# Side-chain swaps in an antibody Fv against the UvrC GIY-YIG domain

The target is the GIY-YIG domain of UvrABC system protein C from Methanosarcina acetivorans.

Target sequence: HLPGCYLFKDEEGVVLYVGKAKDLKKRVSSYFQKRDHDPKTTSLVQAARGLDFIVTNTEVEALLLENTLIKKHWPRYNI

Starting Fv, numbered sequentially along each chain: VH: EVQLVESGAEVKKPGSSVKVSCKASGDTSKRYSTSWVRQAPGQGLEWMGGILAYLGMTNYAQKFQGRVTITADESTSTAYMELSSLRSEDTAVYYCARVLRDDDDDGPGPGGLHVWGQGTTVTVSS VL: QSALTQPASVSGSLGQSVTISCTGSSSNLGGGTHVSWYQQHPGKAPNLMIYDGNRASGVSNRFSGSKSGNTASLTISGLQAEDEADYYCSSLGLRQKWVFGGGTKLTVL

The predicted pose of the binder on its target:
Amino acid sequence: HLPGCYLFKDEEGVVLYVGKAKDLKKRVSSYFQKRDHDPKTTSLVQAARGLDFIVTNTEVEALLLENTLIKKHWPRYNI
Amino acid sequence: EVQLVESGAEVKKPGSSVKVSCKASGDTSKRYSTSWVRQAPGQGLEWMGGILAYLGMTNYAQKFQGRVTITADESTSTAYMELSSLRSEDTAVYYCARVLRDDDDDGPGPGGLHVWGQGTTVTVSS
Amino acid sequence: QSALTQPASVSGSLGQSVTISCTGSSSNLGGGTHVSWYQQHPGKAPNLMIYDGNRASGVSNRFSGSKSGNTASLTISGLQAEDEADYYCSSLGLRQKWVFGGGTKLTVL
Repeated sequence: HLPGCYLFKDEEGVVLYVGKAKDLKKRVSSYFQKRDHDPKTTSLVQAARGLDFIVTNTEVEALLLENTLIKKHWPRYNI
Repeated sequence: EVQLVESGAEVKKPGSSVKVSCKASGDTSKRYSTSWVRQAPGQGLEWMGGILAYLGMTNYAQKFQGRVTITADESTSTAYMELSSLRSEDTAVYYCARVLRDDDDDGPGPGGLHVWGQGTTVTVSS
Repeated sequence: QSALTQPASVSGSLGQSVTISCTGSSSNLGGGTHVSWYQQHPGKAPNLMIYDGNRASGVSNRFSGSKSGNTASLTISGLQAEDEADYYCSSLGLRQKWVFGGGTKLTVL
């Protein structure tokens, strides 16, 4: 039950998507479960080759960190 | 459901500036991005730049860097594109276009420009 | 010159299939890049047809998109008169920079 941000990356280490979660393990695991994803989620999972996490102390800190990471990287999937 | 309405046609002299507005109506997300795309007569589509309003982030095509300014007013759901130092080559139809995003979707956004304005004709002549 | 290369024109007969190509580099079309396709009739705004190989809402299943290597393809089957239009590919690059191809005029014979 750790809040924080996760970063999907391509083979070259370029950040593809930044997300936040109340529970990092649960949220990230949902991307790899055998179920129908919508087209944009499927595209992200197919493109991703790496995954990083940043744990925060609170959900508010996760939200602020998410905004900072999106501003830094402006990832292809954070449209 | 979402509609983009642009401001009316403009006739401008070389060296002046134009500011085109793009107002969104319908049920829209606060996490939207708006792009500006122009098309000169008989030519293709050319991306000029875009804005992600809720984070105040802009980016511009290198060709327009220094001449284009894109802004947004979230209270009126309106984006603006201002192009300065106009030349005859800037005669074109200027479109705004938006990626649709649902606030209930906390996953990745779609990779296409889903909604387009009707276009604003800007004519630059002496 | 456009960073994405499309043929200037293609033609096909009513009821046949046609494929429009869009070629770029590894950086703007290869790997995990996103490709979208737009249809534009004269005097009208562009209309999104395909994004990441998926049809936009309301788009006929006669339209399909694919990508292999640095080339994306739009295929239109069962050609109809109303398919006569200009078609543009586009990619979404780093830092949300969109790039458009030069466009392809489709003539239905």

All structures here are computed models of the complex, and the binding outcomes drawn from them are predictions, not measurements.

## 1. Heavy Gly109 and light His34

Swapping heavy Gly109 to Pro and light His34 to Phe makes the modelled interface deteriorate. Gly109, in CDR-H3, forms a backbone hydrogen bond with target Tyr77, while His34, in CDR-L1, rests against target Arg76 and Tyr77. The variant has no reliable placement. Proline may disturb the backbone pairing, but the swaps cannot be judged separately.

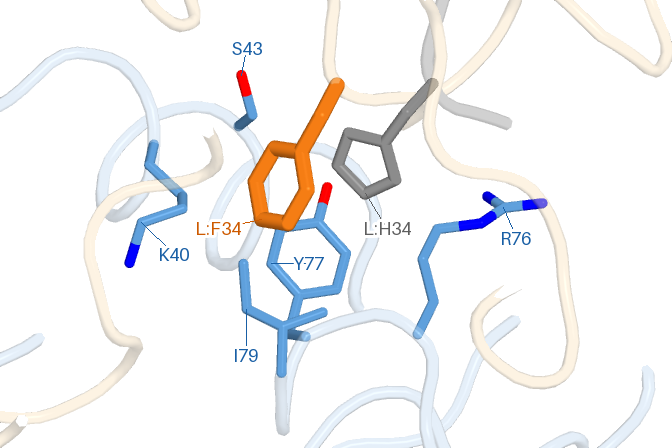
Light His34 to Phe, old side chain gray and new orange, with target Lys40, Ser43, Arg76, Tyr77 and Ile79 in blue. These views use one predicted model apiece and draw its polar contacts as dashes; the text goes by what most predictions agree on, which may be fewer bonds.

## 2. Heavy Pro108

With heavy Pro108 to Trp, the modelled interface deteriorates. This CDR-H3 proline nestles among target Tyr17, Lys40, Thr41, Leu44 and Tyr77, where strand, helix and loop meet. No dependable pose emerges for tryptophan, which may be too bulky and lacks proline's backbone restraint.

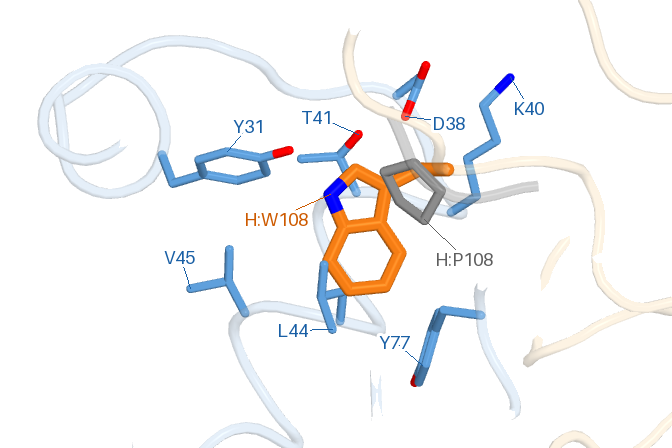
Heavy Pro108 to Trp, overlaid on the earlier pose near target Tyr31, Lys40, Thr41, Leu44 and Tyr77.

## 3. Heavy Gly107 and light Tyr51

Heavy Gly107 to Phe comes with light Tyr51 to His, and the modelled interface deteriorates. The backbone of Gly107 hydrogen-bonds to target Tyr17, and the framework residue Tyr51 leans on target Pro39. The new contacts are uncertain; crowding in CDR-H3 or poorer packing by the smaller ring could be responsible.

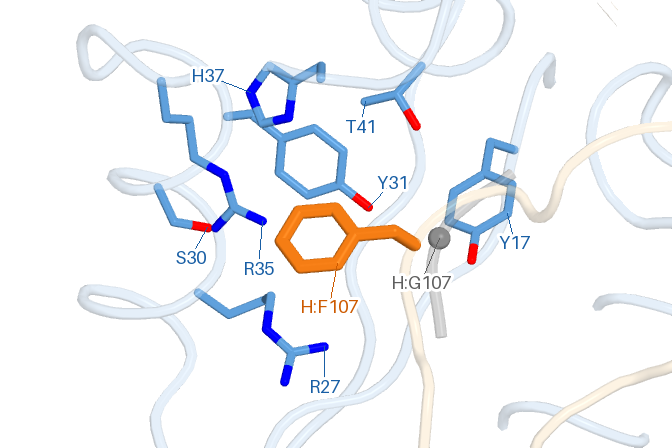
Heavy Gly107 to Phe, with target Tyr17, Arg27, Tyr31 and His37.

## 4. Heavy Gly109

Heavy Gly109 to Ser improves the modelled interface, and the variant replaces the starting design as the running best. Serine keeps the backbone pairing with target Tyr77, packs against target Ile79 and hydrogen-bonds to that residue's backbone. Light His34 also gains a hydrogen bond to the backbone of target Arg76. A small hydroxyl side chain seems well suited to this loop's accessible main chain.

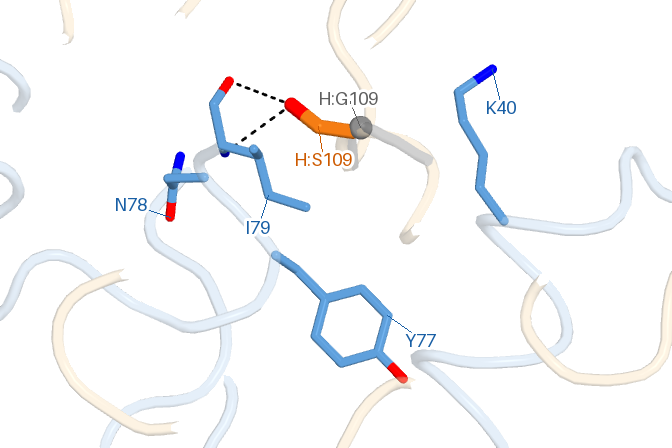
Heavy Gly109 to Ser, with target Lys40, Tyr77, Asn78 and Ile79.

## 5. Light Gln96

After the swap of light Gln96 to Tyr, the modelled interface deteriorates sharply. In CDR-L3, glutamine lies against target Trp74 and Ile79 and hydrogen-bonds to the backbone of target Pro75 and Asn78. The variant cannot be placed with confidence, so its contacts offer no explanation.

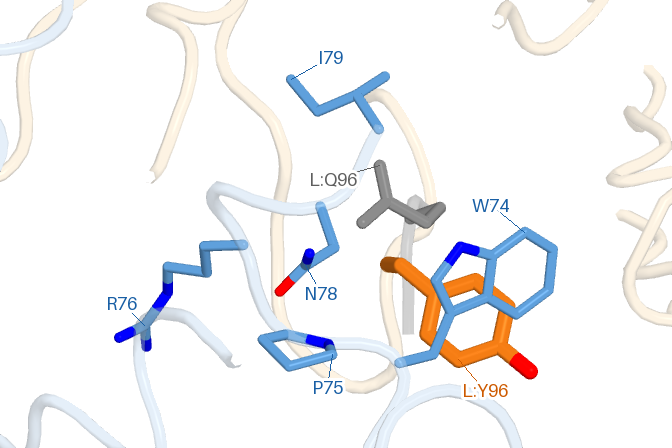
Light Gln96 to Tyr, overlaid on the earlier pose near target Trp74, Pro75, Asn78 and Ile79.

## 6. Light Leu94 and Gln96

Pairing light Leu94 to Ser with light Gln96 to Tyr makes the modelled interface deteriorate greatly against the running best. Leu94 only grazes target Val14 and Arg76. The pose is again unresolved, so a small polar residue here does not rescue the Tyr96 design.

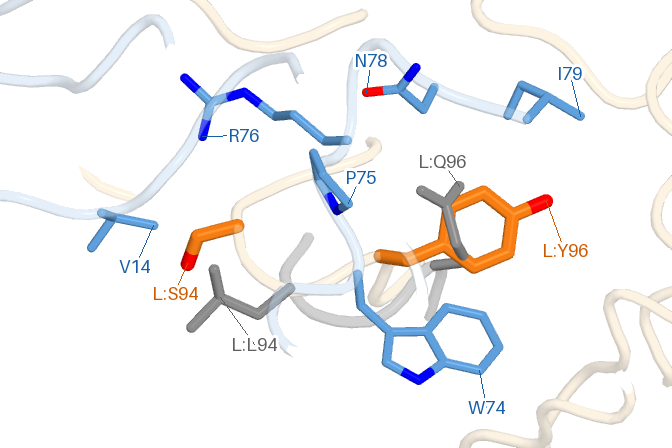
Light Leu94 to Ser and Gln96 to Tyr, with target Val14, Trp74, Arg76 and Ile79.

## 7. Heavy Gly107 and light Tyr51

This step swaps heavy Gly107 to Ala and light Tyr51 to Pro; the modelled interface deteriorates. Alanine retains the backbone bond to target Tyr17, but Pro51 gives up the contact with target Pro39. Heavy Ser109 loses its hydrogen bond to target Ile79, and light His34 its hold on target Arg76. A salt bridge from heavy Asp106 to target Arg27 and new contacts between light Leu92 and target Arg76 apparently fail to compensate.

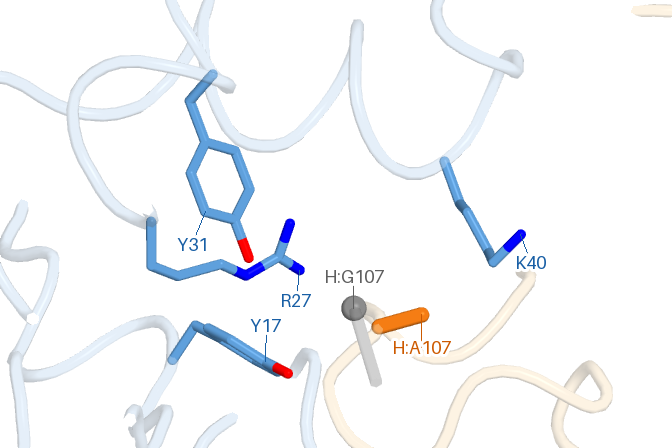
Heavy Gly107 to Ala, with target Tyr17, Arg27, Tyr31 and Lys40.

## 8. Light Asn54 and Gln96

With light Asn54 to Tyr and light Gln96 to Tyr, the modelled interface improves greatly, and both swaps enter the running best. Tyr54, in CDR-L2, touches target Pro39 as asparagine did. Tyr96 preserves glutamine's contacts and adds packing against target Pro75. Light Trp98 now meets target Ile79, although heavy Leu52 leaves target Trp74 and light Arg95 loses its bond to the backbone of target Lys72.

Only Tyr54 separates this design from that of step 5, so it makes the difference when Tyr96 is present. Its broad ring may cover target Pro39 better and steady the pose. Whether Tyr54 would help alone is untested.

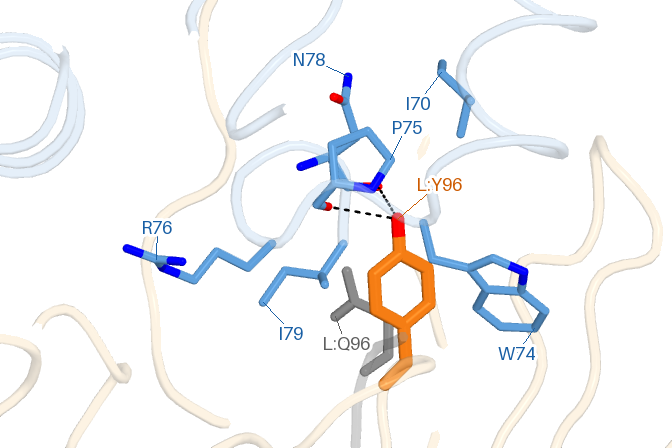
Light Gln96 to Tyr, with target Ile70, Trp74, Pro75, Asn78 and Ile79.

## 9. Heavy Ala53 and light Tyr54

Heavy Ala53 to Pro accompanies the reversal of light Tyr54 to Asn, and the modelled interface deteriorates steeply. Ala53 has no persistent target contact, whereas Tyr54 sits against target Pro39. The absence of a reliable pose fits the earlier designs combining Asn54 with Tyr96, though proline might also distort CDR-H2.

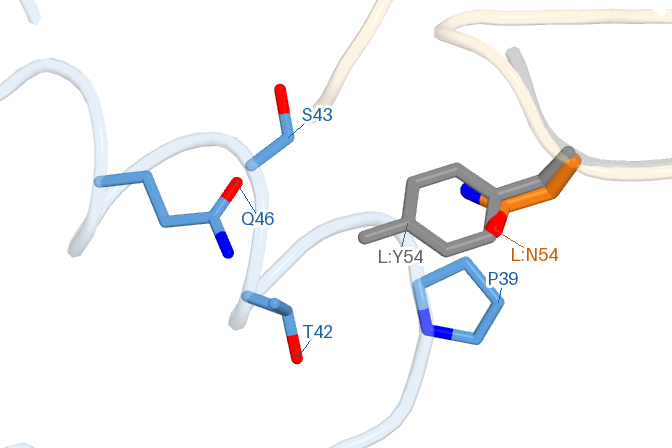
Light Tyr54 to Asn, overlaid on the earlier pose near target Pro39, Thr42, Ser43 and Gln46.

## 10. Heavy Ser33

Swapping heavy Ser33 to Arg causes the modelled interface to deteriorate severely. This CDR-H1 serine brushes target Ile79, and arginine merely skims target Trp74 and Ile79. Light Tyr96 gains packing against target Asn78, but light Trp98 parts from target Ile79. A long, charged side chain probably fits poorly beside this hydrophobic patch.

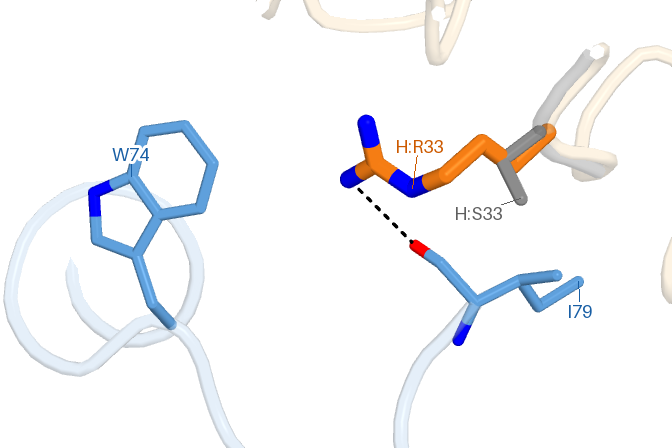
Heavy Ser33 to Arg, with target Trp74 and Ile79.

## 11. Heavy Arg31 and light Leu92

When heavy Arg31 to Gly joins light Leu92 to Phe, the modelled interface deteriorates sharply. Arg31 forms a salt bridge with target Glu66 despite the nearby positive charge of target Lys20, and Leu92 contacts target Arg76 and Ile79. No trustworthy pose remains. Glycine cannot make the bridge and phenylalanine may crowd the loop, but their shares are unknown.

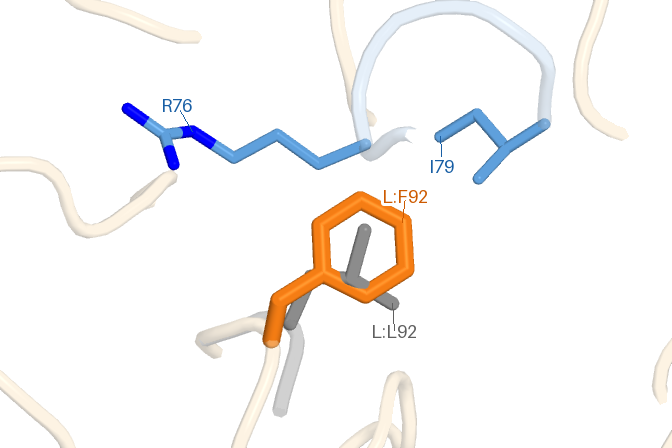
Light Leu92 to Phe, overlaid on the earlier pose near target Arg76 and Ile79.

## 12. Heavy Met57 and Pro108

Heavy Met57 to Leu and heavy Pro108 to Leu together make the modelled interface deteriorate greatly. Met57, in CDR-H2, spans target Ile70, Lys71 and Trp74, while Pro108 occupies the junction around target Tyr17 and Tyr77. Both replacements are nonpolar, yet the placement becomes uncertain, suggesting that shape matters at one or both sites.

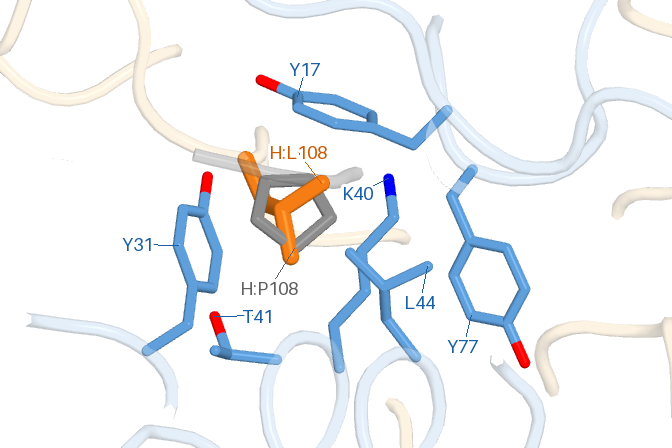
Heavy Pro108 to Leu, with target Tyr17, Lys40, Thr41, Leu44 and Tyr77.

## 13. Heavy Asp106 and light Arg95

The swaps are heavy Asp106 to Glu and light Arg95 to Phe, and the modelled interface deteriorates severely. Asp106 bonds through its backbone to target Tyr17, and Arg95 lies against target Trp74. Without a credible new pose, the effect of lengthening the acid cannot be told from that of losing a possible cation–π interaction.

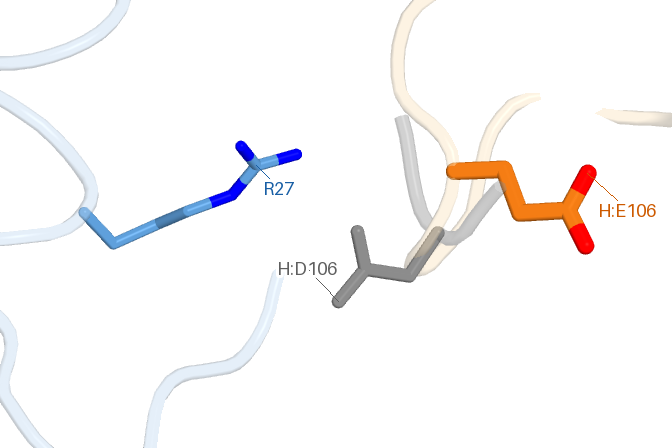
Heavy Asp106 to Glu, overlaid on the earlier pose near target Arg27.

## 14. Light Tyr51

With light Tyr51 to Val, the modelled interface deteriorates steeply. The contact with target Pro39 disappears, as does the backbone hydrogen bond from light Gly32 to target Arg76. Valine is probably too short to replace an aromatic ring against proline. This single swap shows that a framework position can matter to predicted binding.

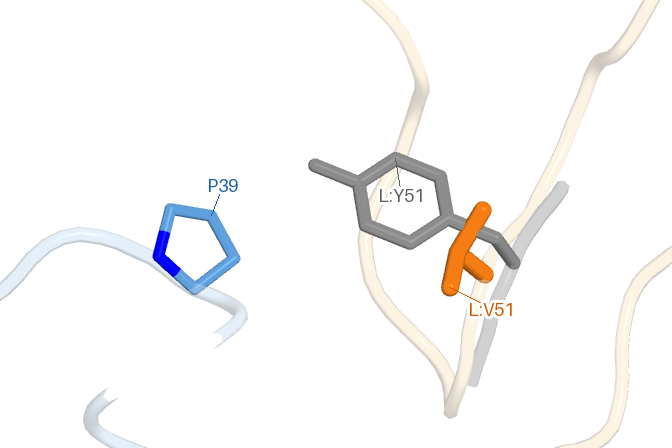
Light Tyr51 to Val, with target Pro39.

## 15. Heavy Asp105 and Ser109

On swapping heavy Asp105 to Leu and heavy Ser109 to Met, the modelled interface deteriorates greatly. Neither residue at position 105 engages the target consistently. Methionine keeps the backbone pairing with target Tyr77 and the packing against target Ile79, but lacks serine's additional hydrogen bonds to their backbones. Heavy Val99 also loses target Ile79, and light Tyr96 its bond to target Asn78. The missing hydroxyl is a plausible cause, though it is not isolated.

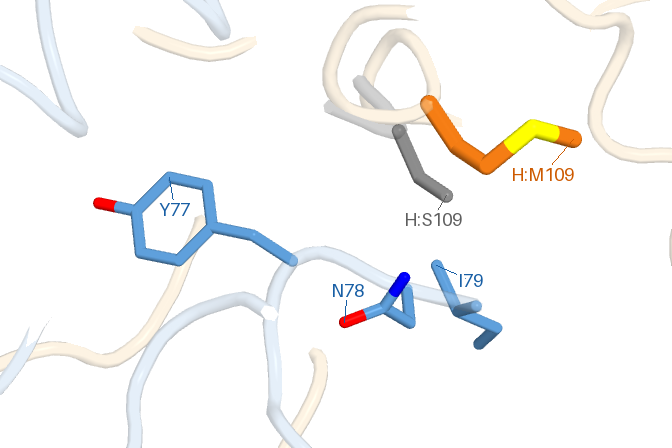
Heavy Ser109 to Met, with target Tyr77, Asn78 and Ile79.

## 16. Heavy Leu55 and light Asp52

Heavy Leu55 to Lys is combined with light Asp52 to Gly, and the modelled interface deteriorates sharply. Leu55 rests on the helix bearing target Asn67, Ile70 and Lys71, while Asp52 scarcely reaches target Ser43. Lysine may be repelled by target Lys71, but the pose is too uncertain to assign a cause.

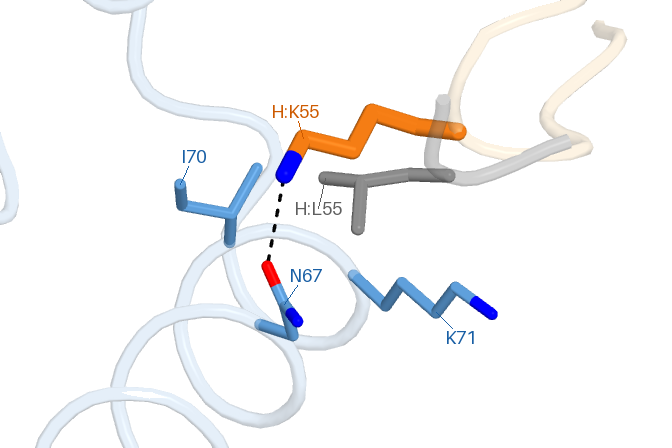
Heavy Leu55 to Lys, with target Asn67, Ile70 and Lys71.

## What the predictions favor

The best design is that of step 8, carrying heavy Gly109 to Ser, light Asn54 to Tyr and light Gln96 to Tyr. Its interface is confidently modelled and greatly improved over the start.

Final sequence: VH: EVQLVESGAEVKKPGSSVKVSCKASGDTSKRYSTSWVRQAPGQGLEWMGGILAYLGMTNYAQKFQGRVTITADESTSTAYMELSSLRSEDTAVYYCARVLRDDDDDGPSPGGLHVWGQGTTVTVSS VL: QSALTQPASVSGSLGQSVTISCTGSSSNLGGGTHVSWYQQHPGKAPNLMIYDGYRASGVSNRFSGSKSGNTASLTISGLQAEDEADYYCSSLGLRYKWVFGGGTKLTVL

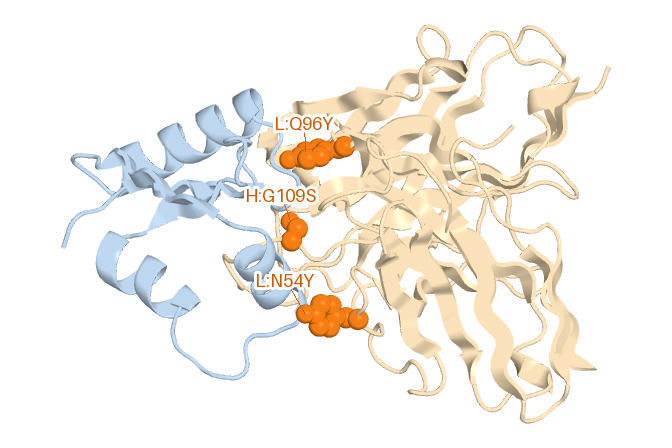
The final complex, with the target pale blue, the binder pale orange and the swapped side chains as orange spheres.

The predictions favor a binder that grips the target loop from Trp74 to Ile79 through both backbone hydrogen bonds and packing. A small hydroxyl side chain suits heavy position 109, supported by light His34, Leu92, Arg95 and Trp98. Tyrosine at light 96 is favored only alongside light Tyr54, which joins light Tyr51 in presenting aromatic rings to target Pro39.

The models also favor a compact proline at heavy 108, beside the backbone bonds from heavy Asp106 and Gly107 to target Tyr17. Paired swaps give more tentative support to nonpolar heavy Leu55 and Met57 around target Ile70, and to positive heavy Arg31 opposite target Glu66. The changes to avoid are arginine at heavy 33, a smaller residue at light 51 and, judging largely from paired swaps, bulky side chains at heavy 107 to 109.